Designing a nanobody against a Paenibacillus response regulator

The target is a DNA-binding NtrC family response regulator from Paenibacillus.

Target sequence: MNAKRTMLVIDDQHGIRMLMHKTFTEMGFNVLLAENGRKGITLFTEASPDIVLLDIKFPGGLDGIETLQELMTLNPRAKVIMMTSYEDHYEECMALGAVDYLEKPFDLEDLKERVERYSASGVQ

Starting nanobody, numbered sequentially along the chain: EVQLVESGGGVVQPGRSLRLSCAASGFTLSDYIVHWVRQAPGKGLEWIGNIRFDGATFYNPSLKSLVTISRDDSTNTLYLQMNSLRAEDTAIYYCARPRGGIPVPLFSRSGYYWGKGTLVTVSS

Computed backbone of the complex, before any changes:
């Protein structure tokens, strides 16, 4: 049996963290949760997750961007899916190295497909 | 020594296509996220797009229908295909790779390895 894939969810909304935990645990992931960027960076360093779901929905919108920048510096091969509003962060996120950008509200089945796409290369 | 050398620029008529090259040495292109960035006269830097380790590409939404990024791993060369060129596409075109190691502002001079650039002039 292969080791479980690890997902890190960084989102300040408790409901979102619980939804992701339930959803991706059922899909076989070991799911780690962080309510802010600092805790997210700590868990990232400790666990080296196969995929990260990162929200940038903070007042001002920049804290999640700073978190993305830190993660990509720590591991340039990190696979980070941004979850955010439509407000003009796409270029910056993708230029910093995110693998995808998902607008809220999102379709849960679409998110599952994207996660399988990006985390499957880590199995090989 | 890390080097990036852009080529393929020149004067072209509007409506034409042009392919730019970025020859990389001192590192393997497929080990990094590498970007195309341009600077029009008197303007700031504009991110065109990037290519990831696995060959996935991401683009500035305003340019997505006009450009294609590809990589030839056998020659360690990055390409930018530009179609339907317009006067506003006149710019110096650069390829850029992060230096890594510490977080730096996006496309900062000191945080990235840059090529010398190649000038594209679109003139009727």
């Amino acid at each position: 049996m292969n080791a479980k894939r690890t997902m890190l969810v960084i989102d300040d909304q408790h409901g979102i963290r619980m939804l992701m935990h339930k959803t991706f645990t059922e899909m076989g992931f070991n799911v780690l949760l962080a309510e802010n960027g600092r805790k997210g960076i700590t868990l990232f360093t400790e666990a080296s997750p196969d995929i990260v779901l990162l929200d940038i929905k903070f007042p001002g919108g920049l804290d999640g961007i700073e978190t993305l920048q830190e993660l990509m510096t720590l591991n340039p091969r990190a696979k980070v899916i941004m979850m955010t509003s439509y407000e003009d962060h796409y270029e910056e996120c993708m230029a910093l190295g995110a693998v995808d950008y998902l607008e809220k509200p999102f379709d849960l089945e679409d998110l599952k497909e994207r996660v399988e796409r990006y985390s499957a290369s880590g199995v090989q | 020594e890390v080097q990036l050398v852009e080529s393929g620029g020149g004067v072209v008529q509007p409506g034409r296509s042009l392919r730019l090259s970025c020859a990389a040495s001192g590192f393997t292109l497929s080990d990094y996220i590498v970007h195309w960035v341009r600077q029009a006269p008197g303007k700031g830097l504009e991110w065109i797009g990037n290519i990831r380790f696995d060959g996935a590409t991401f683009y500035n939404p305003s340019l997505k229908s006009l450009v294609t990024i590809s990589r030839d791993d056998s020659t360690n060369t990055l390409y930018l295909q530009m179609n339907s060129l317009r006067a506003e596409d006149t710019a110096i075109y650069y390829c850029a790779r992060p230096r890594g190691g510490i977080p730096v502002p996006l496309f900062s001079r000191s945080g990235y390895y840059w090529g010398k650039g190649t000038l594209v002039t679109v003139s009727s």

Every structure and binding outcome here comes from computation rather than experiment.

The first variant changes binder Phe53 to Ile in CDR2, where the ring rests on target Pro76 and Arg77. Compared with the starting design, it ranks far lower for predicted binding. The model cannot place it reliably, perhaps because the smaller side chain covers this target loop less well in this background.

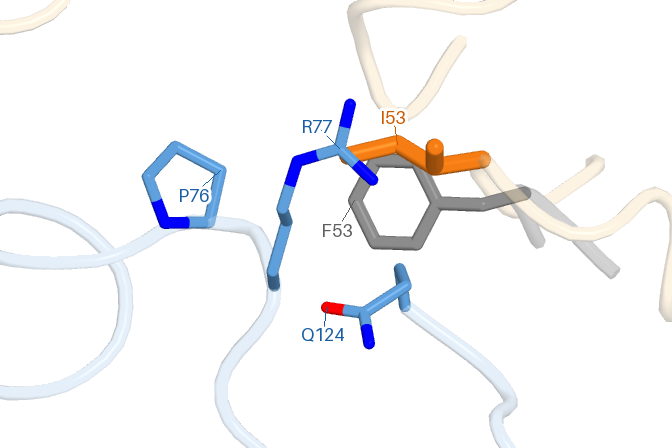
Binder Phe53 to Ile, with the old side chain gray, the new one orange, and target Pro76, Arg77 and Gln124 blue. Dashes in these pictures mark polar contacts in a single prediction; some don't hold up in repeat predictions, and the text doesn't count them.

Next comes Asn50 to Gly, removing a CDR2 side chain that hydrogen bonds to the backbone of target Met94. The mutation is predicted to loosen binding greatly. No dependable pose emerges, suggesting that the amide helps hold the binder in place.

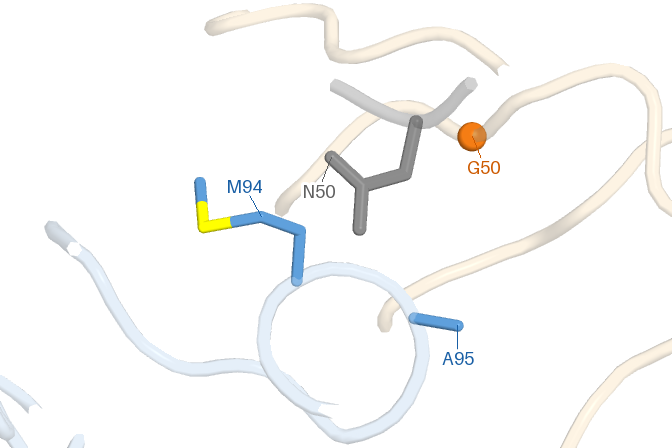
Binder Asn50 to Gly, with target Met94 and Ala95.

In CDR1, Ile33 to Met replaces a residue that only grazes target Met72, Pro76 and Gly97. In the predictions, this looks like an improvement, and it is carried forward. Met33 packs against target Gly97, as does binder Arg52, which trades a hydrogen bond to the backbone of target Ala78 for bonds to those of Met94 and Ala98. Flexible, unbranched methionine probably reaches this loop more easily.

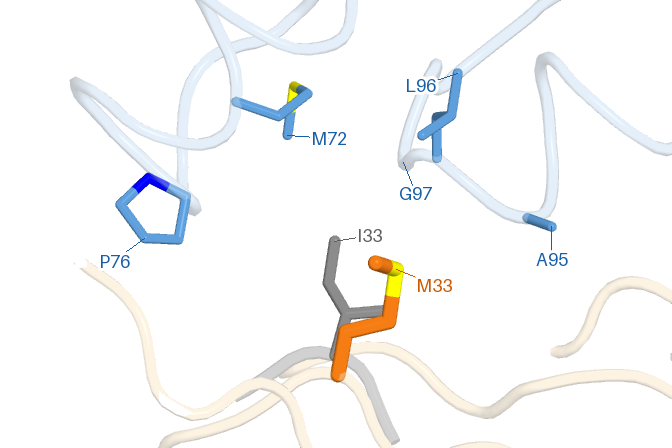
Binder Ile33 to Met, with target Met72, Pro76, Leu96 and Gly97.

Two CDR3 mutations come together, Ile102 to Arg and Leu106 to Tyr. The isoleucine brushes target Thr73, while the leucine sits against target Glu92, Ala95 and Leu96. With both made, binding is expected to suffer. Arg102 hydrogen bonds to target Gln69 and forms a salt bridge with Glu70, but the pose shifts and Tyr106 hardly reaches target Ala95. The new polar contacts may not repay the lost leucine packing.

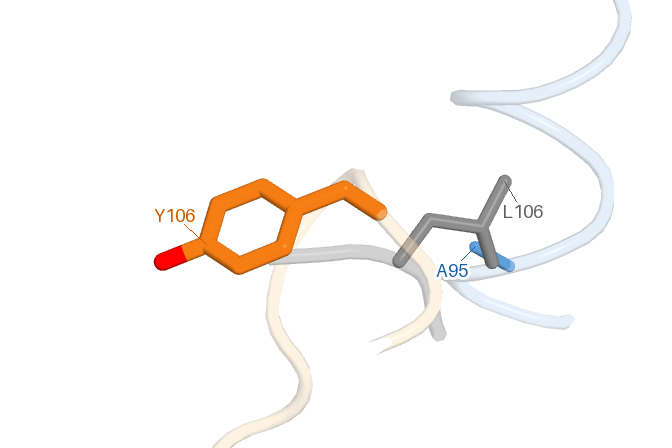
Binder Leu106 to Tyr near target Ala95, with the old binder laid onto the new pose.

Asp31 to Gln and His35 to Trp alter CDR1 residues that respectively form a salt bridge with target Arg77 and lean on target Ala95. Introduced into the best design so far, they produce a large loss in predicted binding. The pose is uncertain; the missing charge, the bulky indole or both could be responsible.

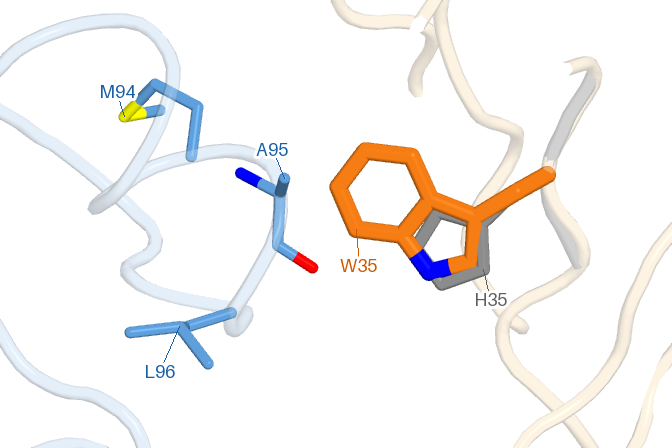
Binder His35 to Trp, laid onto the earlier pose, with target Met94, Ala95 and Leu96.

Another variant pairs Asp31 to Gly, again removing the partner of target Arg77, with Gly101 to Pro, where CDR3 skims target Thr73. Against the best design so far, it ranks far lower for computed binding. It has no reliable placement. One mutation removes a charge and the other restricts the backbone, and either might matter.

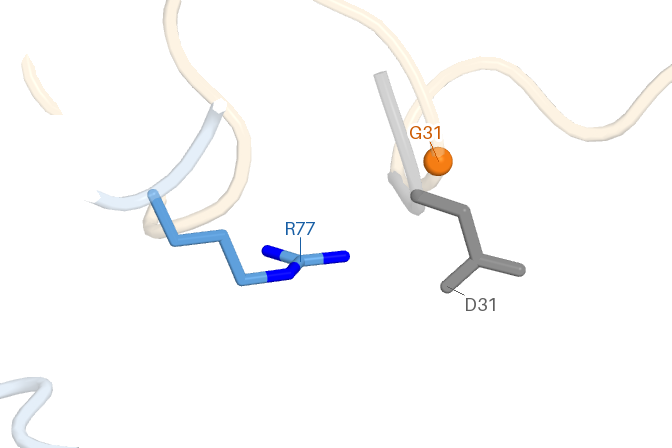
Binder Asp31 to Gly, with target Arg77.

Now consider Arg52 to Trp with Leu106 to Val. The arginine hydrogen bonds to the target backbone at Met94, Gly97 and Ala98, and the leucine covers target Glu92, Ala95 and Leu96. The pair sharply weakens modelled binding. No convincing complex forms, plausibly because tryptophan cannot reproduce arginine's several hydrogen bonds, or because valine has less reach than leucine.

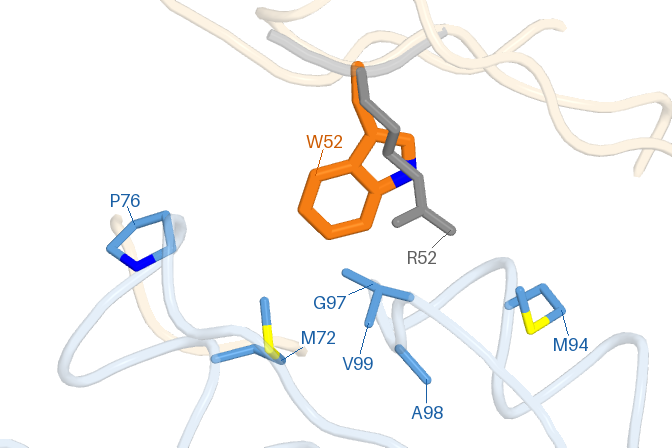
Binder Arg52 to Trp, laid onto the earlier pose, with target Met94, Gly97 and Ala98.

His35 to Val and Pro103 to Tyr change the binder's contact with target Ala95 and its CDR3 contact with target Gln69, Glu70 and Thr73. The prediction looks like a step backward. Val35 scarcely meets Ala95, and Tyr103 lies against target Glu66 instead. Binder Gly101 gains a backbone hydrogen bond to target Thr73, but binder Arg52 reverts to its starting contacts. A poorer size match at either site could explain the loss.

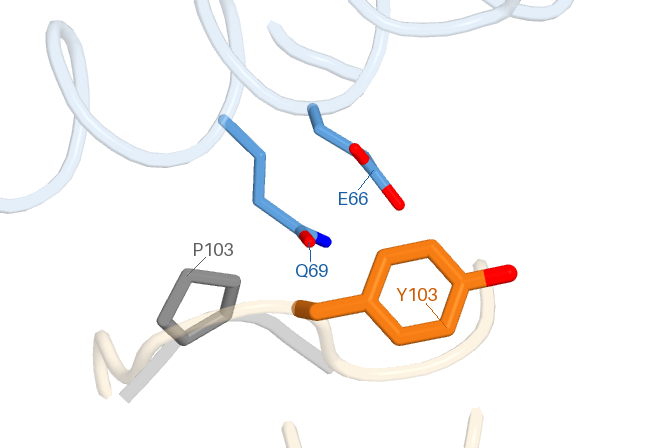
Binder Pro103 to Tyr near target Glu66 and Gln69, with the old binder laid onto the new pose.

Ser30 to Asn changes a CDR1 residue with no lasting target contact. If it were made, binding would be expected to weaken. Asn30 only brushes target Arg77, so the contacts do not explain the result.

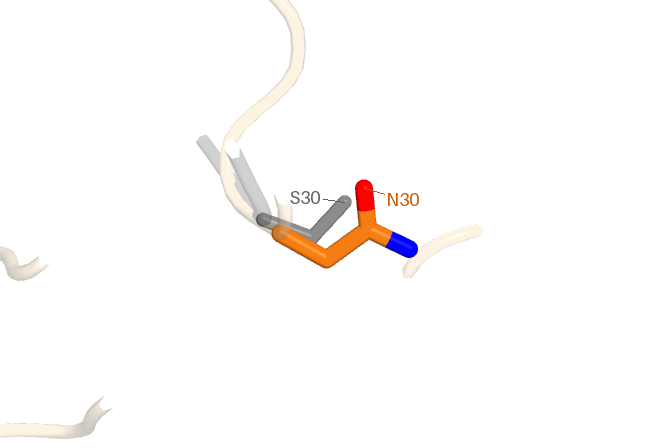
Binder Ser30 to Asn, with no target residue close enough to draw.

Pro103 to Val returns to the binder residue lying against target Gln69, Glu70 and Thr73. It produces essentially no net change in predicted binding, and proline stays. Valine touches the same three residues, suggesting that another compact, nonpolar side chain can do this job.

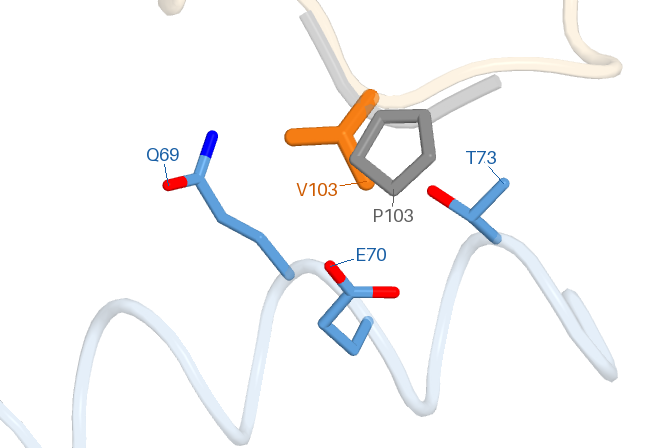
Binder Pro103 to Val, with target Gln69, Glu70 and Thr73.

Ser30 to Ile puts a hydrophobic group where the binder's serine makes no consistent contact. The variant ranks far below the best design so far for predicted binding. Its pose is unresolved. Since asparagine also does poorly, CDR1 may need a small residue here to keep its shape.

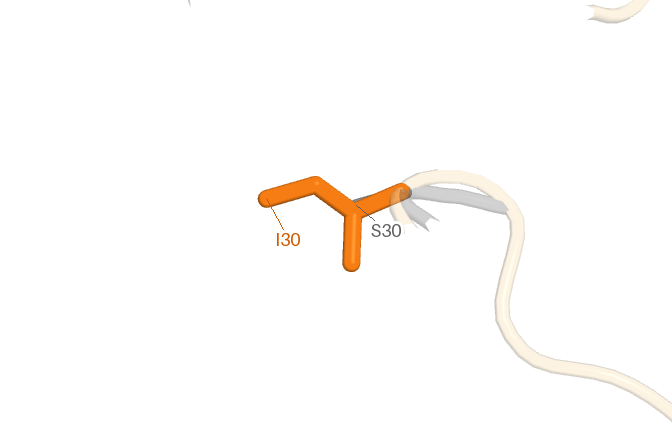
Binder Ser30 to Ile, laid onto the earlier pose, with no target residue close enough to draw.

Gly101 to Pro and Ile102 to Asn change CDR3 neighbors that both lightly touch target Thr73. Together they greatly loosen computed binding. The model finds no trustworthy pose. With so little direct contact at stake, a changed loop shape is a plausible cause.

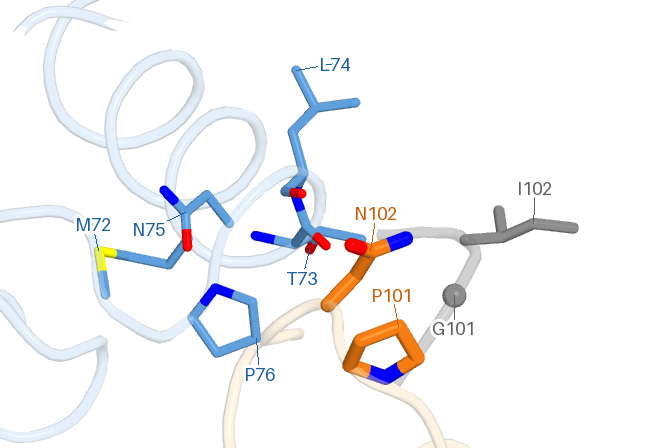
Binder Gly101 to Pro and Ile102 to Asn, laid onto the earlier pose, with target Met72 through Pro76.

Further along CDR3, Pro105 to Gly replaces a residue that just reaches target Gln69. This looks like a large step backward in predicted binding. Gly105 makes no stable contact, and binder Pro103 loses its packing against target Thr73. The rigid ring at position 105 probably braces the loop for its neighbors.

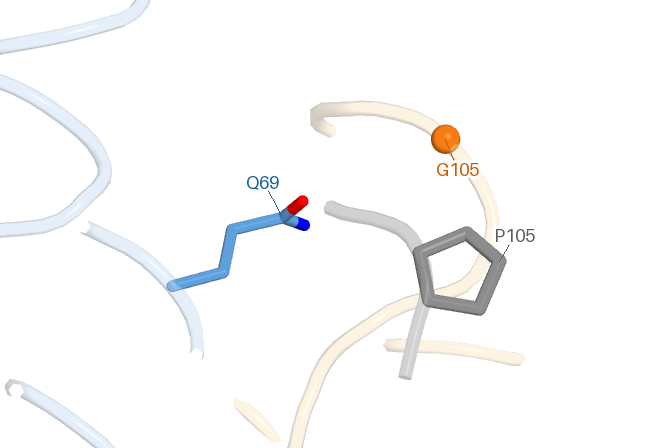
Binder Pro105 to Gly, with target Gln69.

Gly101 to Ile adds a branched side chain where the binder grazes target Thr73. With this mutation, binding is expected to be severely compromised. No clear pose is found. Both variants carrying proline here also fare badly, consistent with a need for glycine's small size or backbone freedom.

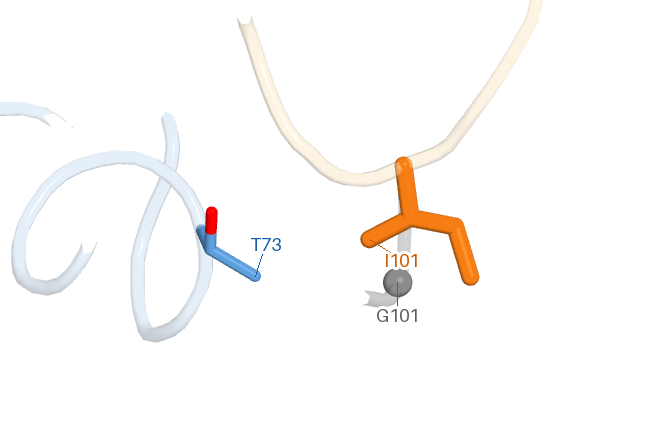
Binder Gly101 to Ile, with target Thr73.

Phe53 to Ile now appears with Pro98 to Lys. The phenylalanine rests on target Pro76 and Arg77, while the CDR3 proline has no persistent contact. Introduced into the best design so far, the pair produces a gain in predicted binding, and both are kept. Ile53 retains the same partners, and Lys98 lightly touches target Thr73. These contacts do not explain the gain, but the contrast with the first variant suggests that Ile53 depends on its background, which now includes Met33 and Lys98.

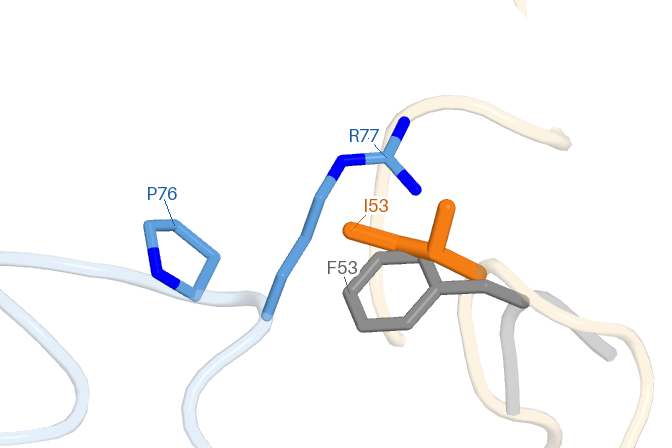
Binder Phe53 to Ile, with target Pro76 and Arg77.

Ile53 to Tyr and Lys98 to Tyr put aromatic rings at those same binder sites, facing target Pro76 and Arg77 and target Thr73 respectively. The variant ranks below the best design so far for modelled binding. Tyr98 hydrogen bonds to Thr73, while Tyr53 keeps only Arg77. The added bond may not offset the lost packing against Pro76.

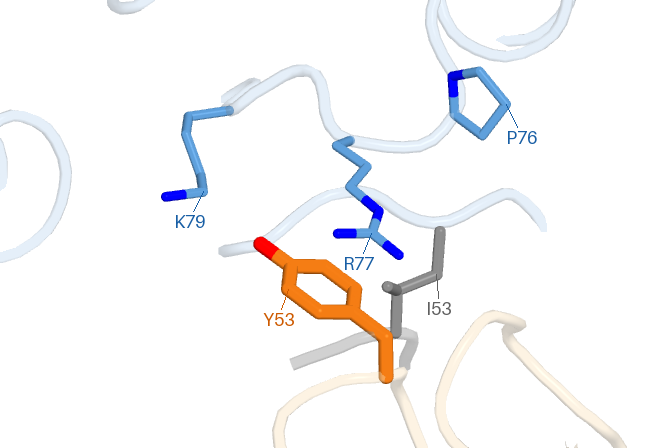
Binder Ile53 to Tyr, with target Pro76, Arg77 and Lys79.

Pro103 to Val is combined with Ser110 to Asp in CDR3. The proline meets target Gln69, Glu70 and Thr73, and the serine has no regular partner. The mutations are predicted to tighten binding, and both are carried forward. Val103 keeps Gln69 and Glu70, while Asp110 makes no steady contact, leaving the gain unexplained. Valine alone was neutral in an earlier background, which hints at an indirect role for Asp110 without isolating it.

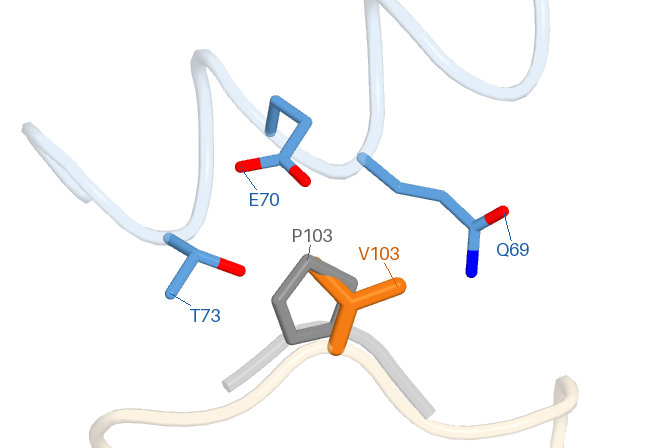
Binder Pro103 to Val, with target Gln69, Glu70 and Thr73.

His35 to Ile and Phe58 to Asn replace two binder rings, the first against target Ala95 and the second, in CDR2, against target Met94 and Val99. The prediction looks like a major setback. Ile35 hardly touches Ala95. Asn58 keeps Met94 and hydrogen bonds to the backbone of target Ala98, but loses Val99, and binder Arg52 reverts to its starting contacts. Reduced packing across this largely nonpolar patch is a likely cause.

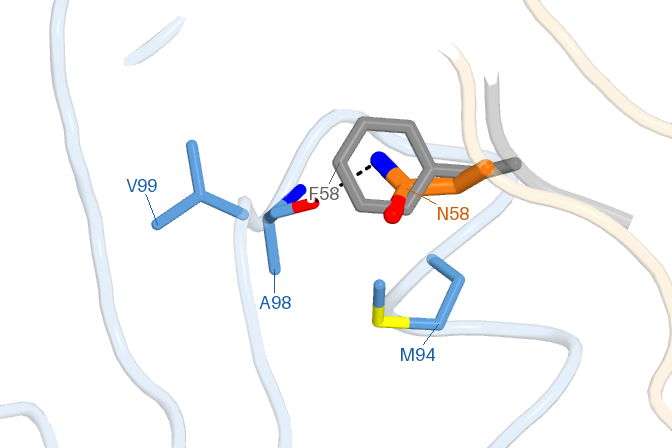
Binder Phe58 to Asn, with target Met94, Ala98 and Val99.

The best design overall carries Ile33 to Met, Phe53 to Ile, Pro98 to Lys, Pro103 to Val and Ser110 to Asp. It ranks far above the start for predicted binding, with a confidently modelled interface.

Final sequence: EVQLVESGGGVVQPGRSLRLSCAASGFTLSDYMVHWVRQAPGKGLEWIGNIRIDGATFYNPSLKSLVTISRDDSTNTLYLQMNSLRAEDTAIYYCARKRGGIVVPLFSRDGYYWGKGTLVTVSS

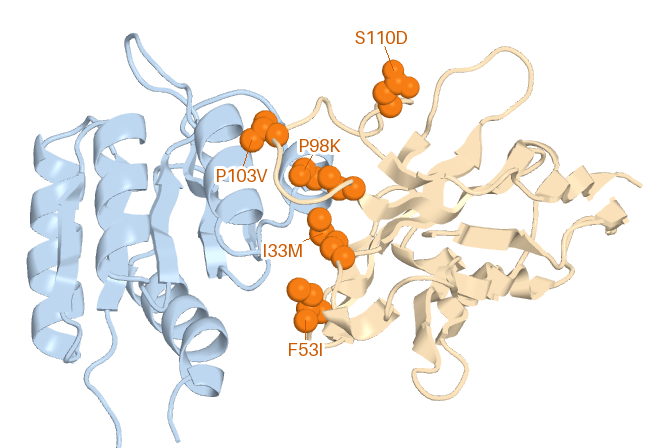
The final complex, with the target pale blue, the binder pale orange and the side chains that differ from the start as orange spheres.

The predictions favor a binder that covers the target's helix end and loop from Tyr90 to Val99. Binder Asn50 and Arg52 supply hydrogen bond donors for the target backbone, surrounded by packing from flexible Met33, aliphatic Leu106 and the rings of His35, Trp47, Phe58 and Phe107. Framework Asn60 hydrogen bonds to target Glu91, and framework Pro61 meets target Tyr90. Nearby, the predictions favor a nonpolar residue at binder position 53 against target Pro76 and Arg77, and a compact one at 103 against target Gln69 and Glu70, with the backbone of binder Val104 bonding to Gln69.

They also favor keeping binder Ser30, Gly101 and Pro105, which probably shape the loops, and retaining Lys98 and Asp110, whose roles are unclear. Keeping binder Asp31 is prudent, although it was only changed alongside other residues and its salt bridge is absent from the final interface. The variants to avoid, judging from paired mutations, put bulky aromatics at 35, 52, 103 or 106, or give up close packing in exchange for new polar contacts.